# Tuning a nanobody against a plasmid stabilization system protein

This site posed a mixed chemical problem: a binder had to satisfy the backbone of an exposed strand, cover hydrophobic side chains on neighboring helices, and accommodate charges of both signs around them. The target was a plasmid stabilization system protein from Hyphomicrobiales. All structures and binding effects here came from computational prediction, not laboratory measurement.

Target sequence: MTKVTLSREAIEDLVRIGDYIFPSNPVRADTFVTELESKCLQLAKMPLAFSKVPHSSAAHIRRRPHGSYLIFYEILDAELVVLRILHGAQDYESILFPDD

Starting nanobody: QVQLQESGGGLVQAGGSLRLSCAASGRTDSILLMGWYRQAPGKEREFVATIIGRGLTKYADSVKGRFTISRDNAKNTVYLQMNSLKPEDTAVYYCAAAEEVVLDFFEDPEEYDYWGQGTQVTVSS

Structure prediction before any mutation:
């Protein structure tokens, strides 16, 4: 089974998402972060199922939607690395490709 | 390298509380995962709790609702607050740390790079 590794940035994204929800719904903050983690784990079973980010210099970055968020990941040899988890309304291309 | 030093172990009556601390020193900016394991005599090391990054927490089912893991980011210190202690919680408690977070493998002790020396917790009836 392919291992799913979270980058430091993806971990910080998860914390930020939970912190955003927590003031209005502490229980939902926990359940939604857990849903995102589960969707990351499921990628190991279907790593090629989701579309690549359409960017000319992108190194095989793919995105999986969940709710209003996008899970960005890439596949490296024997592991899958979750790079970022970002809101779909953000300018995520500038975050992923900051000088492209 | 990273060094981990546990403290706060001891003897406590069943139903009581105890707070463990784990201070990390050395190259601590590379640490993404810190957690606690325990080992009772004659048993294998058992996952207790882990904290990912700044505040995502995971617990073994046997301690959920009784134990709370937390982190003081300014001091690179992780705590385990243990409430409603039972005799079966008696064990040596080890702090562990890792530079990578592999989902679904954070309960596997082989995914942890650094370990403390352990602190004894004894819960008497």
């Amino acid at each position: 089974m392919t291992k799913v590794t979270l980058s430091r940035e993806a971990i910080e994204d998860l914390v930020r998402i939970g912190d955003y929800i927590f003031p209005s719904n502490p229980v939902r903050a926990d359940t939604f972060v857990t849903e995102l983690e589960s969707k990351c784990l499921q990628l190991a079973k279907m790593p090629l199922a989701f579309s690549k980010v359409p960017h000319s210099s992108a190194a095989h970055i793919r995105r999986r939607p969940h709710g209003s968020y996008l899970i960005f990941y890439e596949i490296l040899d024997a592991e899958l690395v979750v790079l970022r988890i970002l809101h779909g309304a953000q300018d995520y291309e500038s975050i992923l490709f900051p000088d492209d | 390298q990273v060094q981990l030093q546990e403290s706060g172990g001891g003897l406590v009556q069943a139903g009581g509380s105890l707070r463990l601390s784990c201070a990390a020193s050395g190259r601590t900016d590379s640490i993404l995962l810190m957690g606690w394991y325990r080992q009772a005599p004659g048993k294998e090391r058992e996952f207790v709790a882990t904290i990912i990054g700044r505040g995502l927490t995971k617990y073994a089912d046997s301690v959920k609702g009784r134990f709370t893991i937390s982190r003081d980011n300014a001091k690179n210190t992780v705590y385990l607050q243990m409430n409603s202690l039972k005799p079966e919680d008696t064990a040596v408690y080890y702090c562990a740390a890792a530079e990578e977070v592999v989902l679904d493998f954070f309960e596997d002790p082989e995914e942890y790079d650094y370990w403390g020396q352990g602190t004894q917790v004894t819960v008497s009836s």

Numbering is sequential along each chain, and residues belong to the nanobody unless marked as the target's.

Initially, V101 and L103 in CDR3 paired with the backbone of target L6 and V4. L32 in CDR1 and I52 in CDR2 rested against target I11, while K58 and E111 formed salt bridges with target E37 and K3, respectively.

## Mutant 1: I31V and L32I

Changing I to V at position 31 and L to I at position 32 lowered computed binding, so the starting design remained the current lead. In CDR1, I31 had only grazed target R8, while L32 lay against target R8 and I11. The mutant could not be placed reliably, leaving the cause uncertain.

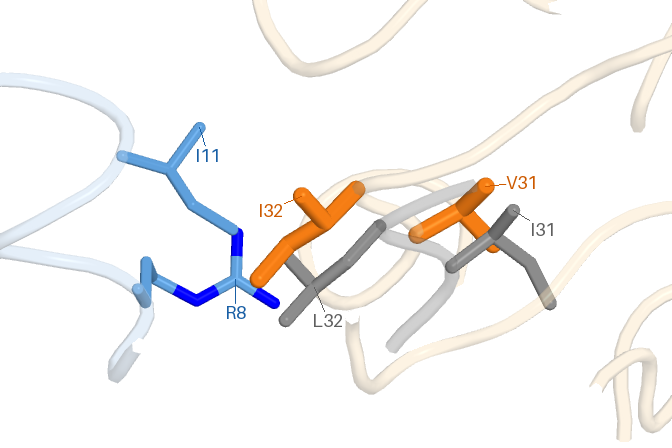
The I31V and L32I mutations beside target R8 and I11, with old side chains gray, new ones orange and target residues blue. The close-ups each come from a single predicted structure, whose polar contacts are dashed; some don't hold up in repeat predictions, and the text doesn't count them.

## Mutant 2: G55R and D104N

With G to R at position 55 and D to N at position 104, computed binding rose sharply, and this became the current lead. G55 in CDR2 had merely brushed target V15, whereas R55 lay over target G18 and formed salt bridges with target D19 and D30. In CDR3, D104 had leaned on target L41; N104 touched target V4 and hydrogen-bonded to the backbone of target T2 and V4.

Elsewhere, R54 gained a salt bridge to target D19, L103 reached target E37 and F105 met target K3, while L56 left target L14. Arginine plausibly suited the acidic patch, and asparagine offered a hydrogen-bond donor that aspartate lacks, but their contributions could not be separated.

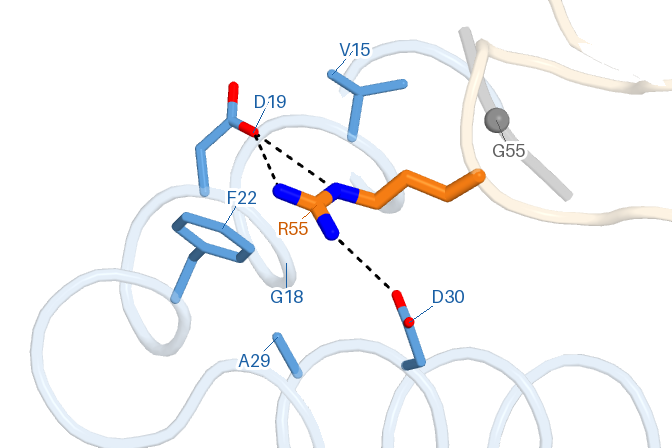
The G55R mutation near target V15, G18, D19 and D30, with the old binder laid onto the new pose.

## Mutant 3: L33A and L56I

Mutating L to A at position 33 and L to I at position 56 left computed binding about level, and neither was kept. Position 33 made no lasting target contact in either form. Position 56 traded target E37 for target L14, apparently an even exchange.

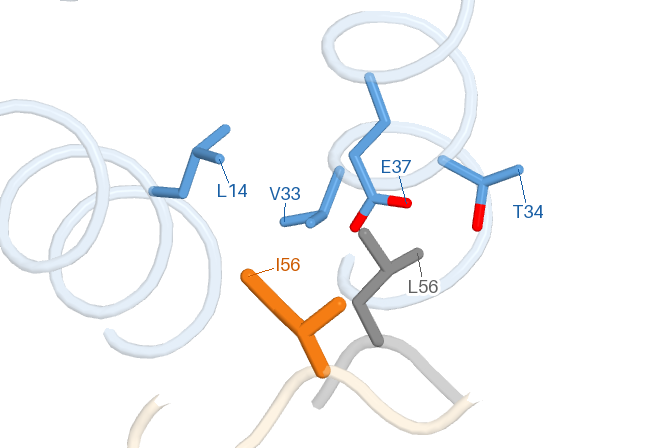
The L56I mutation among target L14, V33, T34 and E37.

## Mutant 4: F106I

The mutant with F to I at position 106 outperformed the current lead in silico and replaced it. Neither side chain steadily touched the target, although L103 gained contact with target C40. An indirect adjustment of CDR3 was possible, but the contacts offered no firm explanation.

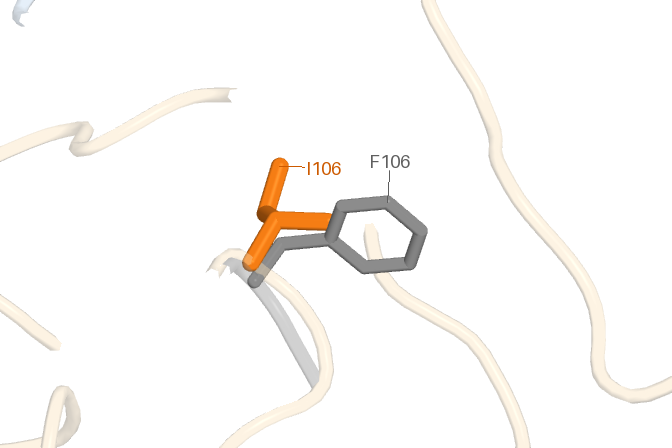
The F106I mutation, with no target residue close enough to draw.

## Mutant 5: L103Y

Changing L to Y at position 103 was expected to hurt binding badly, so leucine stayed. It had nestled among target V4, L6, E37, C40 and L41. Tyrosine preserved the backbone pairing and added a hydrogen bond to target E37, but lost packing against target V4 and C40.

R55 also left target G18, and L56 shifted from target E37 to target V15. The larger, rigid ring probably fitted this pocket poorly, at a cost the new hydrogen bond could not repay.

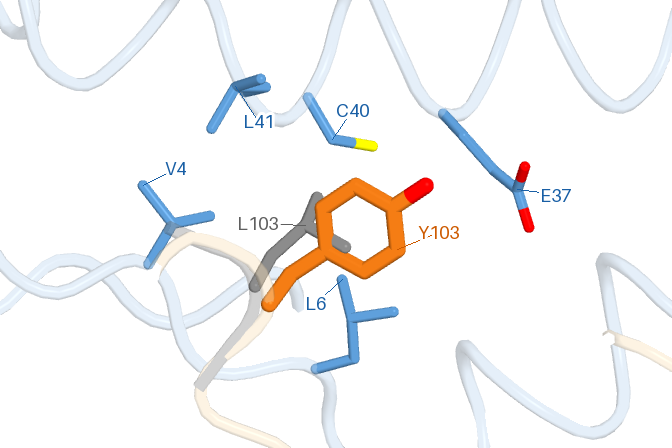
The L103Y mutation among target V4, L6, E37, C40 and L41.

## Mutant 6: S30Q and V102R

Combining S to Q at position 30 with V to R at position 102 sent computed binding down, and both were dropped. Position 30 skimmed target R8 either way. R102 lay against target K3 as valine had, but brought a positive charge beside that lysine, making repulsion a plausible cause. L103 also lost touch with target C40.

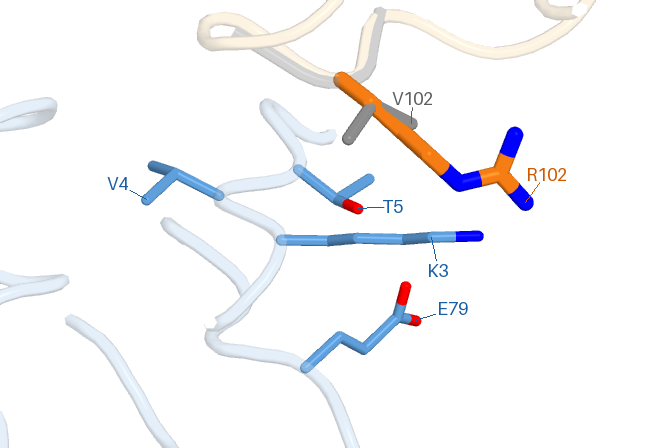
The V102R mutation beside target K3, V4, T5 and E79.

## Mutant 7: L33A and E110S

The pairing of L to A at position 33 and E to S at position 110 made little difference in silico and was not retained. Neither position engaged the target steadily, before or after. L103 lost target C40 and N104 lost target L41, suggesting that those particular contacts were dispensable.

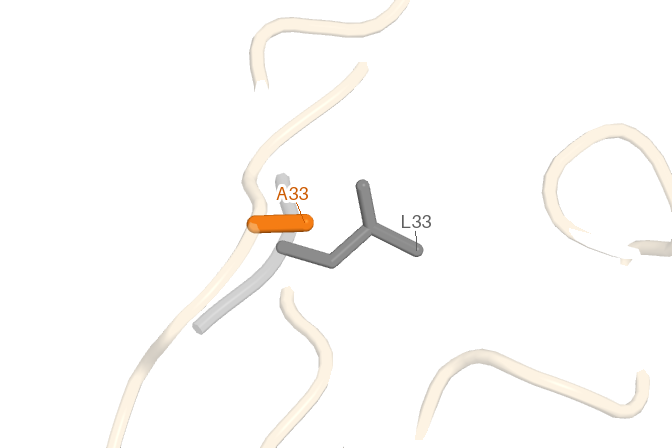
The L33A mutation, with no target residue near enough to show.

## Mutant 8: S30R and L103R

With S to R at position 30 and L to R at position 103, the mutant severely underperformed in silico and was discarded. S30 had scarcely reached target R8, whereas L103 had filled the largely hydrophobic pocket. No dependable pose emerged. Burying a charge at position 103 would likely be costly, although the accompanying mutation could also have contributed.

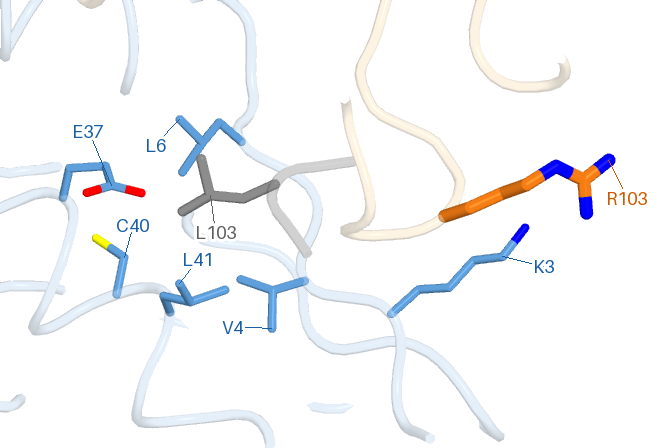
The L103R mutation laid onto the earlier design's pose, near target V4, L6, E37, C40 and L41.

## Mutant 9: F105L

Swapping F to L at position 105 left computed binding essentially unchanged, so phenylalanine stayed. Leucine maintained contact with target K3 and added target M1, while L103 lost target C40. An aromatic ring therefore seemed unnecessary here.

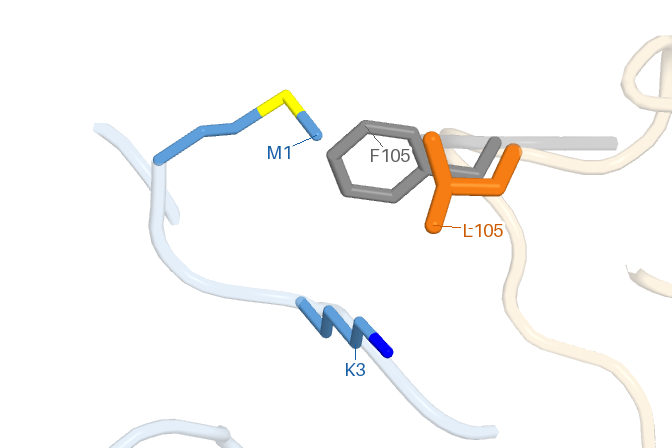
The F105L mutation beside target M1 and K3.

## Mutant 10: S30Q and F105Y

Together, S to Q at position 30 and F to Y at position 105 were expected neither to help nor to hurt, and were set aside. Q30 still grazed target R8, and Y105 preserved the contact with target K3. Tolerance of Q30 here pointed toward R102 as the likelier problem in mutant 6.

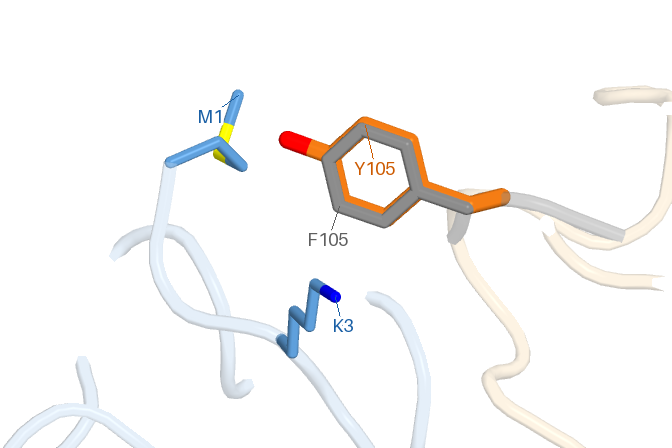
The F105Y mutation beside target M1 and K3.

## Mutant 11: G53A and E111D

After G to A at position 53 and E to D at position 111, computed binding held steady and the current lead stood. Alanine brushed target V15 as well as target I11, which glycine had already skimmed. The shorter D111 lost the salt bridge to target K3, suggesting that this interaction mattered little, unless alanine compensated.

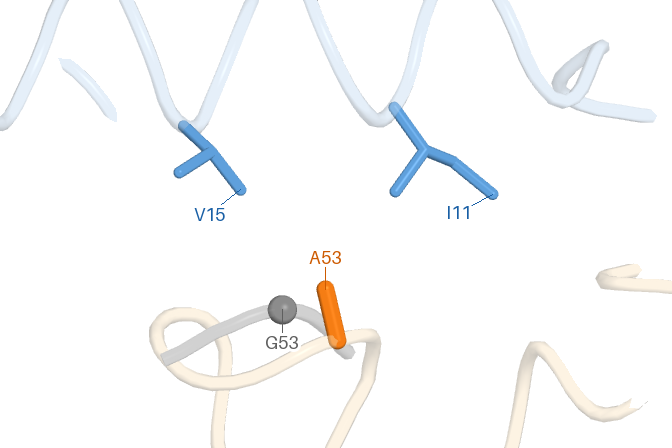
The G53A mutation near target I11 and V15.

## Mutant 12: R54Y and L56I

The mutant carrying R to Y at position 54 and L to I at position 56 roughly matched the current lead in silico and was not adopted. Y54 stayed against target V15 and replaced the salt bridge to target D19 with a hydrogen bond, perhaps an adequate substitute. Position 56 moved from target E37 to target L14 and V33.

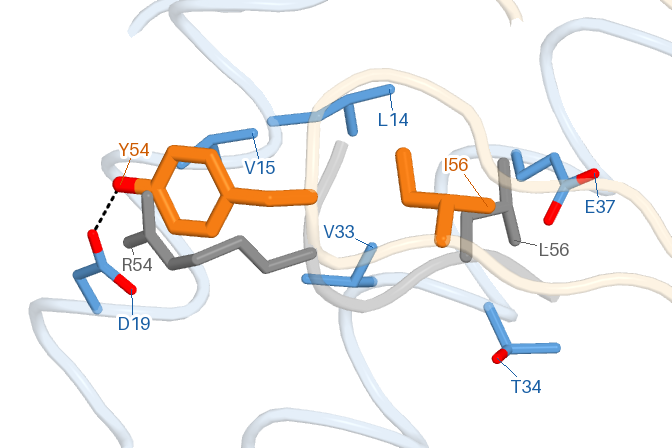
The R54Y and L56I mutations near target L14, V15, D19, V33 and E37.

## Mutant 13: L56H and N104F

Introducing L to H at position 56 and N to F at position 104 drove computed binding far down, and both were rejected. L56 had rested on target E37, while N104 had hydrogen-bonded to the backbone of target T2 and V4. A phenylalanine side chain cannot make such bonds, but with paired mutations and no trustworthy pose, that explanation remained tentative.

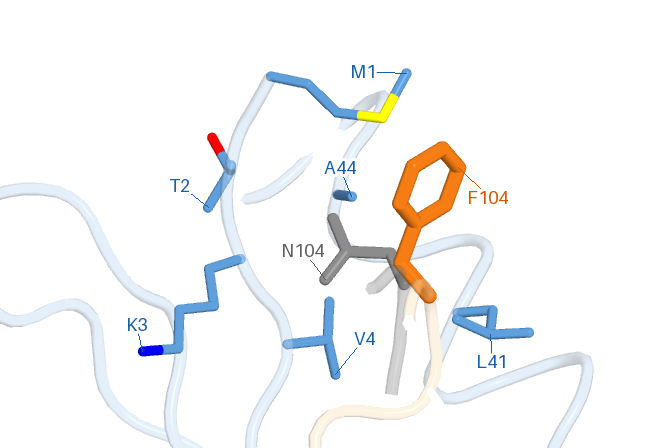
The N104F mutation near target T2, V4, L41 and A44.

## Mutant 14: L33A and T57P

Changing L to A at position 33 and T to P at position 57 was expected to help, and both entered the current lead. Neither position had a persistent target contact before or after, so contacts did not explain the gain. A33 had appeared in neutral mutants, hinting that proline mattered, perhaps by stiffening CDR2, but it was never tested alone.

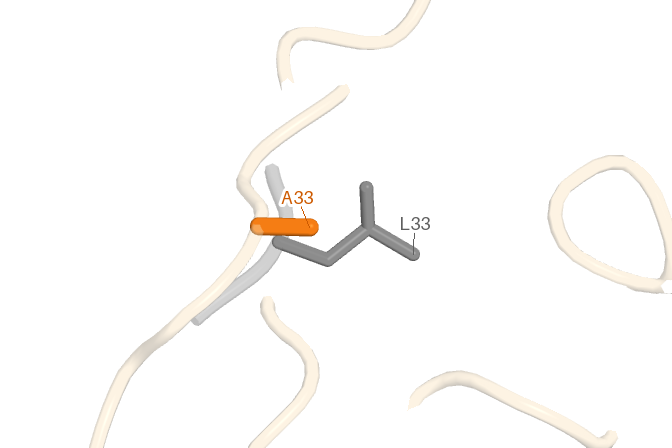
The L33A mutation, with no target residue within drawing range.

## Mutant 15: R54K and N104P

With R to K at position 54 and N to P at position 104, computed binding fell steeply, and the current lead stayed. K54 gave up arginine's contacts with target V15 and D19. P104 touched target L41 but lost the hydrogen bonds to target T2 and V4, consistent with proline having no donor.

R55 also disengaged from target G18 and D30, and L56 from target E37. Either mutation could have unsettled the interface.

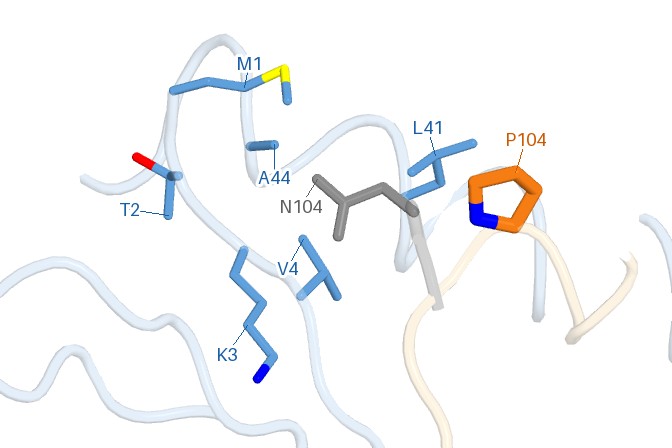
The N104P mutation near target T2, V4, L41 and A44.

## Mutant 16: L32V and V101I

The combination of L to V at position 32 and V to I at position 101 underperformed heavily in silico and was dropped. The shorter V32 kept target I11 but lost target R8, which gained a hydrogen bond from the backbone of S30. I101 preserved valine's backbone pairing and its contacts with target L6 and I11. Lost reach or crowding may have contributed, but these modest changes did not explain so large a fall.

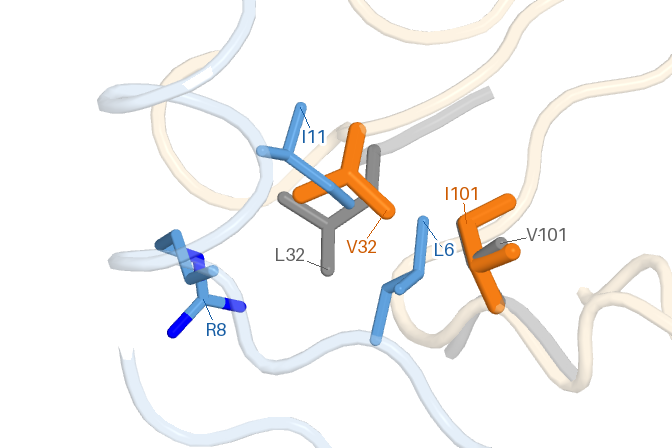
The L32V and V101I mutations beside target L6, R8 and I11.

## The final design and what this target wants

The best design was mutant 14, which far outperformed the start in silico and carried A33, R55, P57, N104 and I106.

Final sequence: QVQLQESGGGLVQAGGSLRLSCAASGRTDSILAMGWYRQAPGKEREFVATIIGRRLPKYADSVKGRFTISRDNAKNTVYLQMNSLKPEDTAVYYCAAAEEVVLNFIEDPEEYDYWGQGTQVTVSS

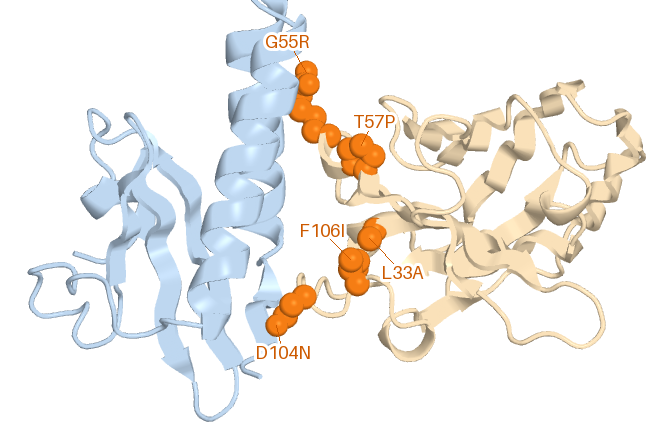
The whole final complex, with the target pale blue, the binder pale orange and side chains that differ from the start as orange spheres.

The predictions favored a CDR3 paired with the target strand through V101 and L103, with leucine filling the adjacent pocket and an uncharged V102 beside target K3. They also favored, as a pair, a hydrogen-bonding asparagine at position 104 and an arginine at position 55 reaching target D19 and D30. L32 and I52 covered target I11, position 54 spanned target V15 and D19 as either arginine or tyrosine, and K58 paired with target E37.

Position 105 tolerated leucine or tyrosine, and positions outside direct contact offered further computed gains. The predictions argued against tyrosine at position 103 and, less certainly because the mutations came in pairs, against arginine at 102 or 103, phenylalanine or proline at 104, and beta-branched replacements for L32.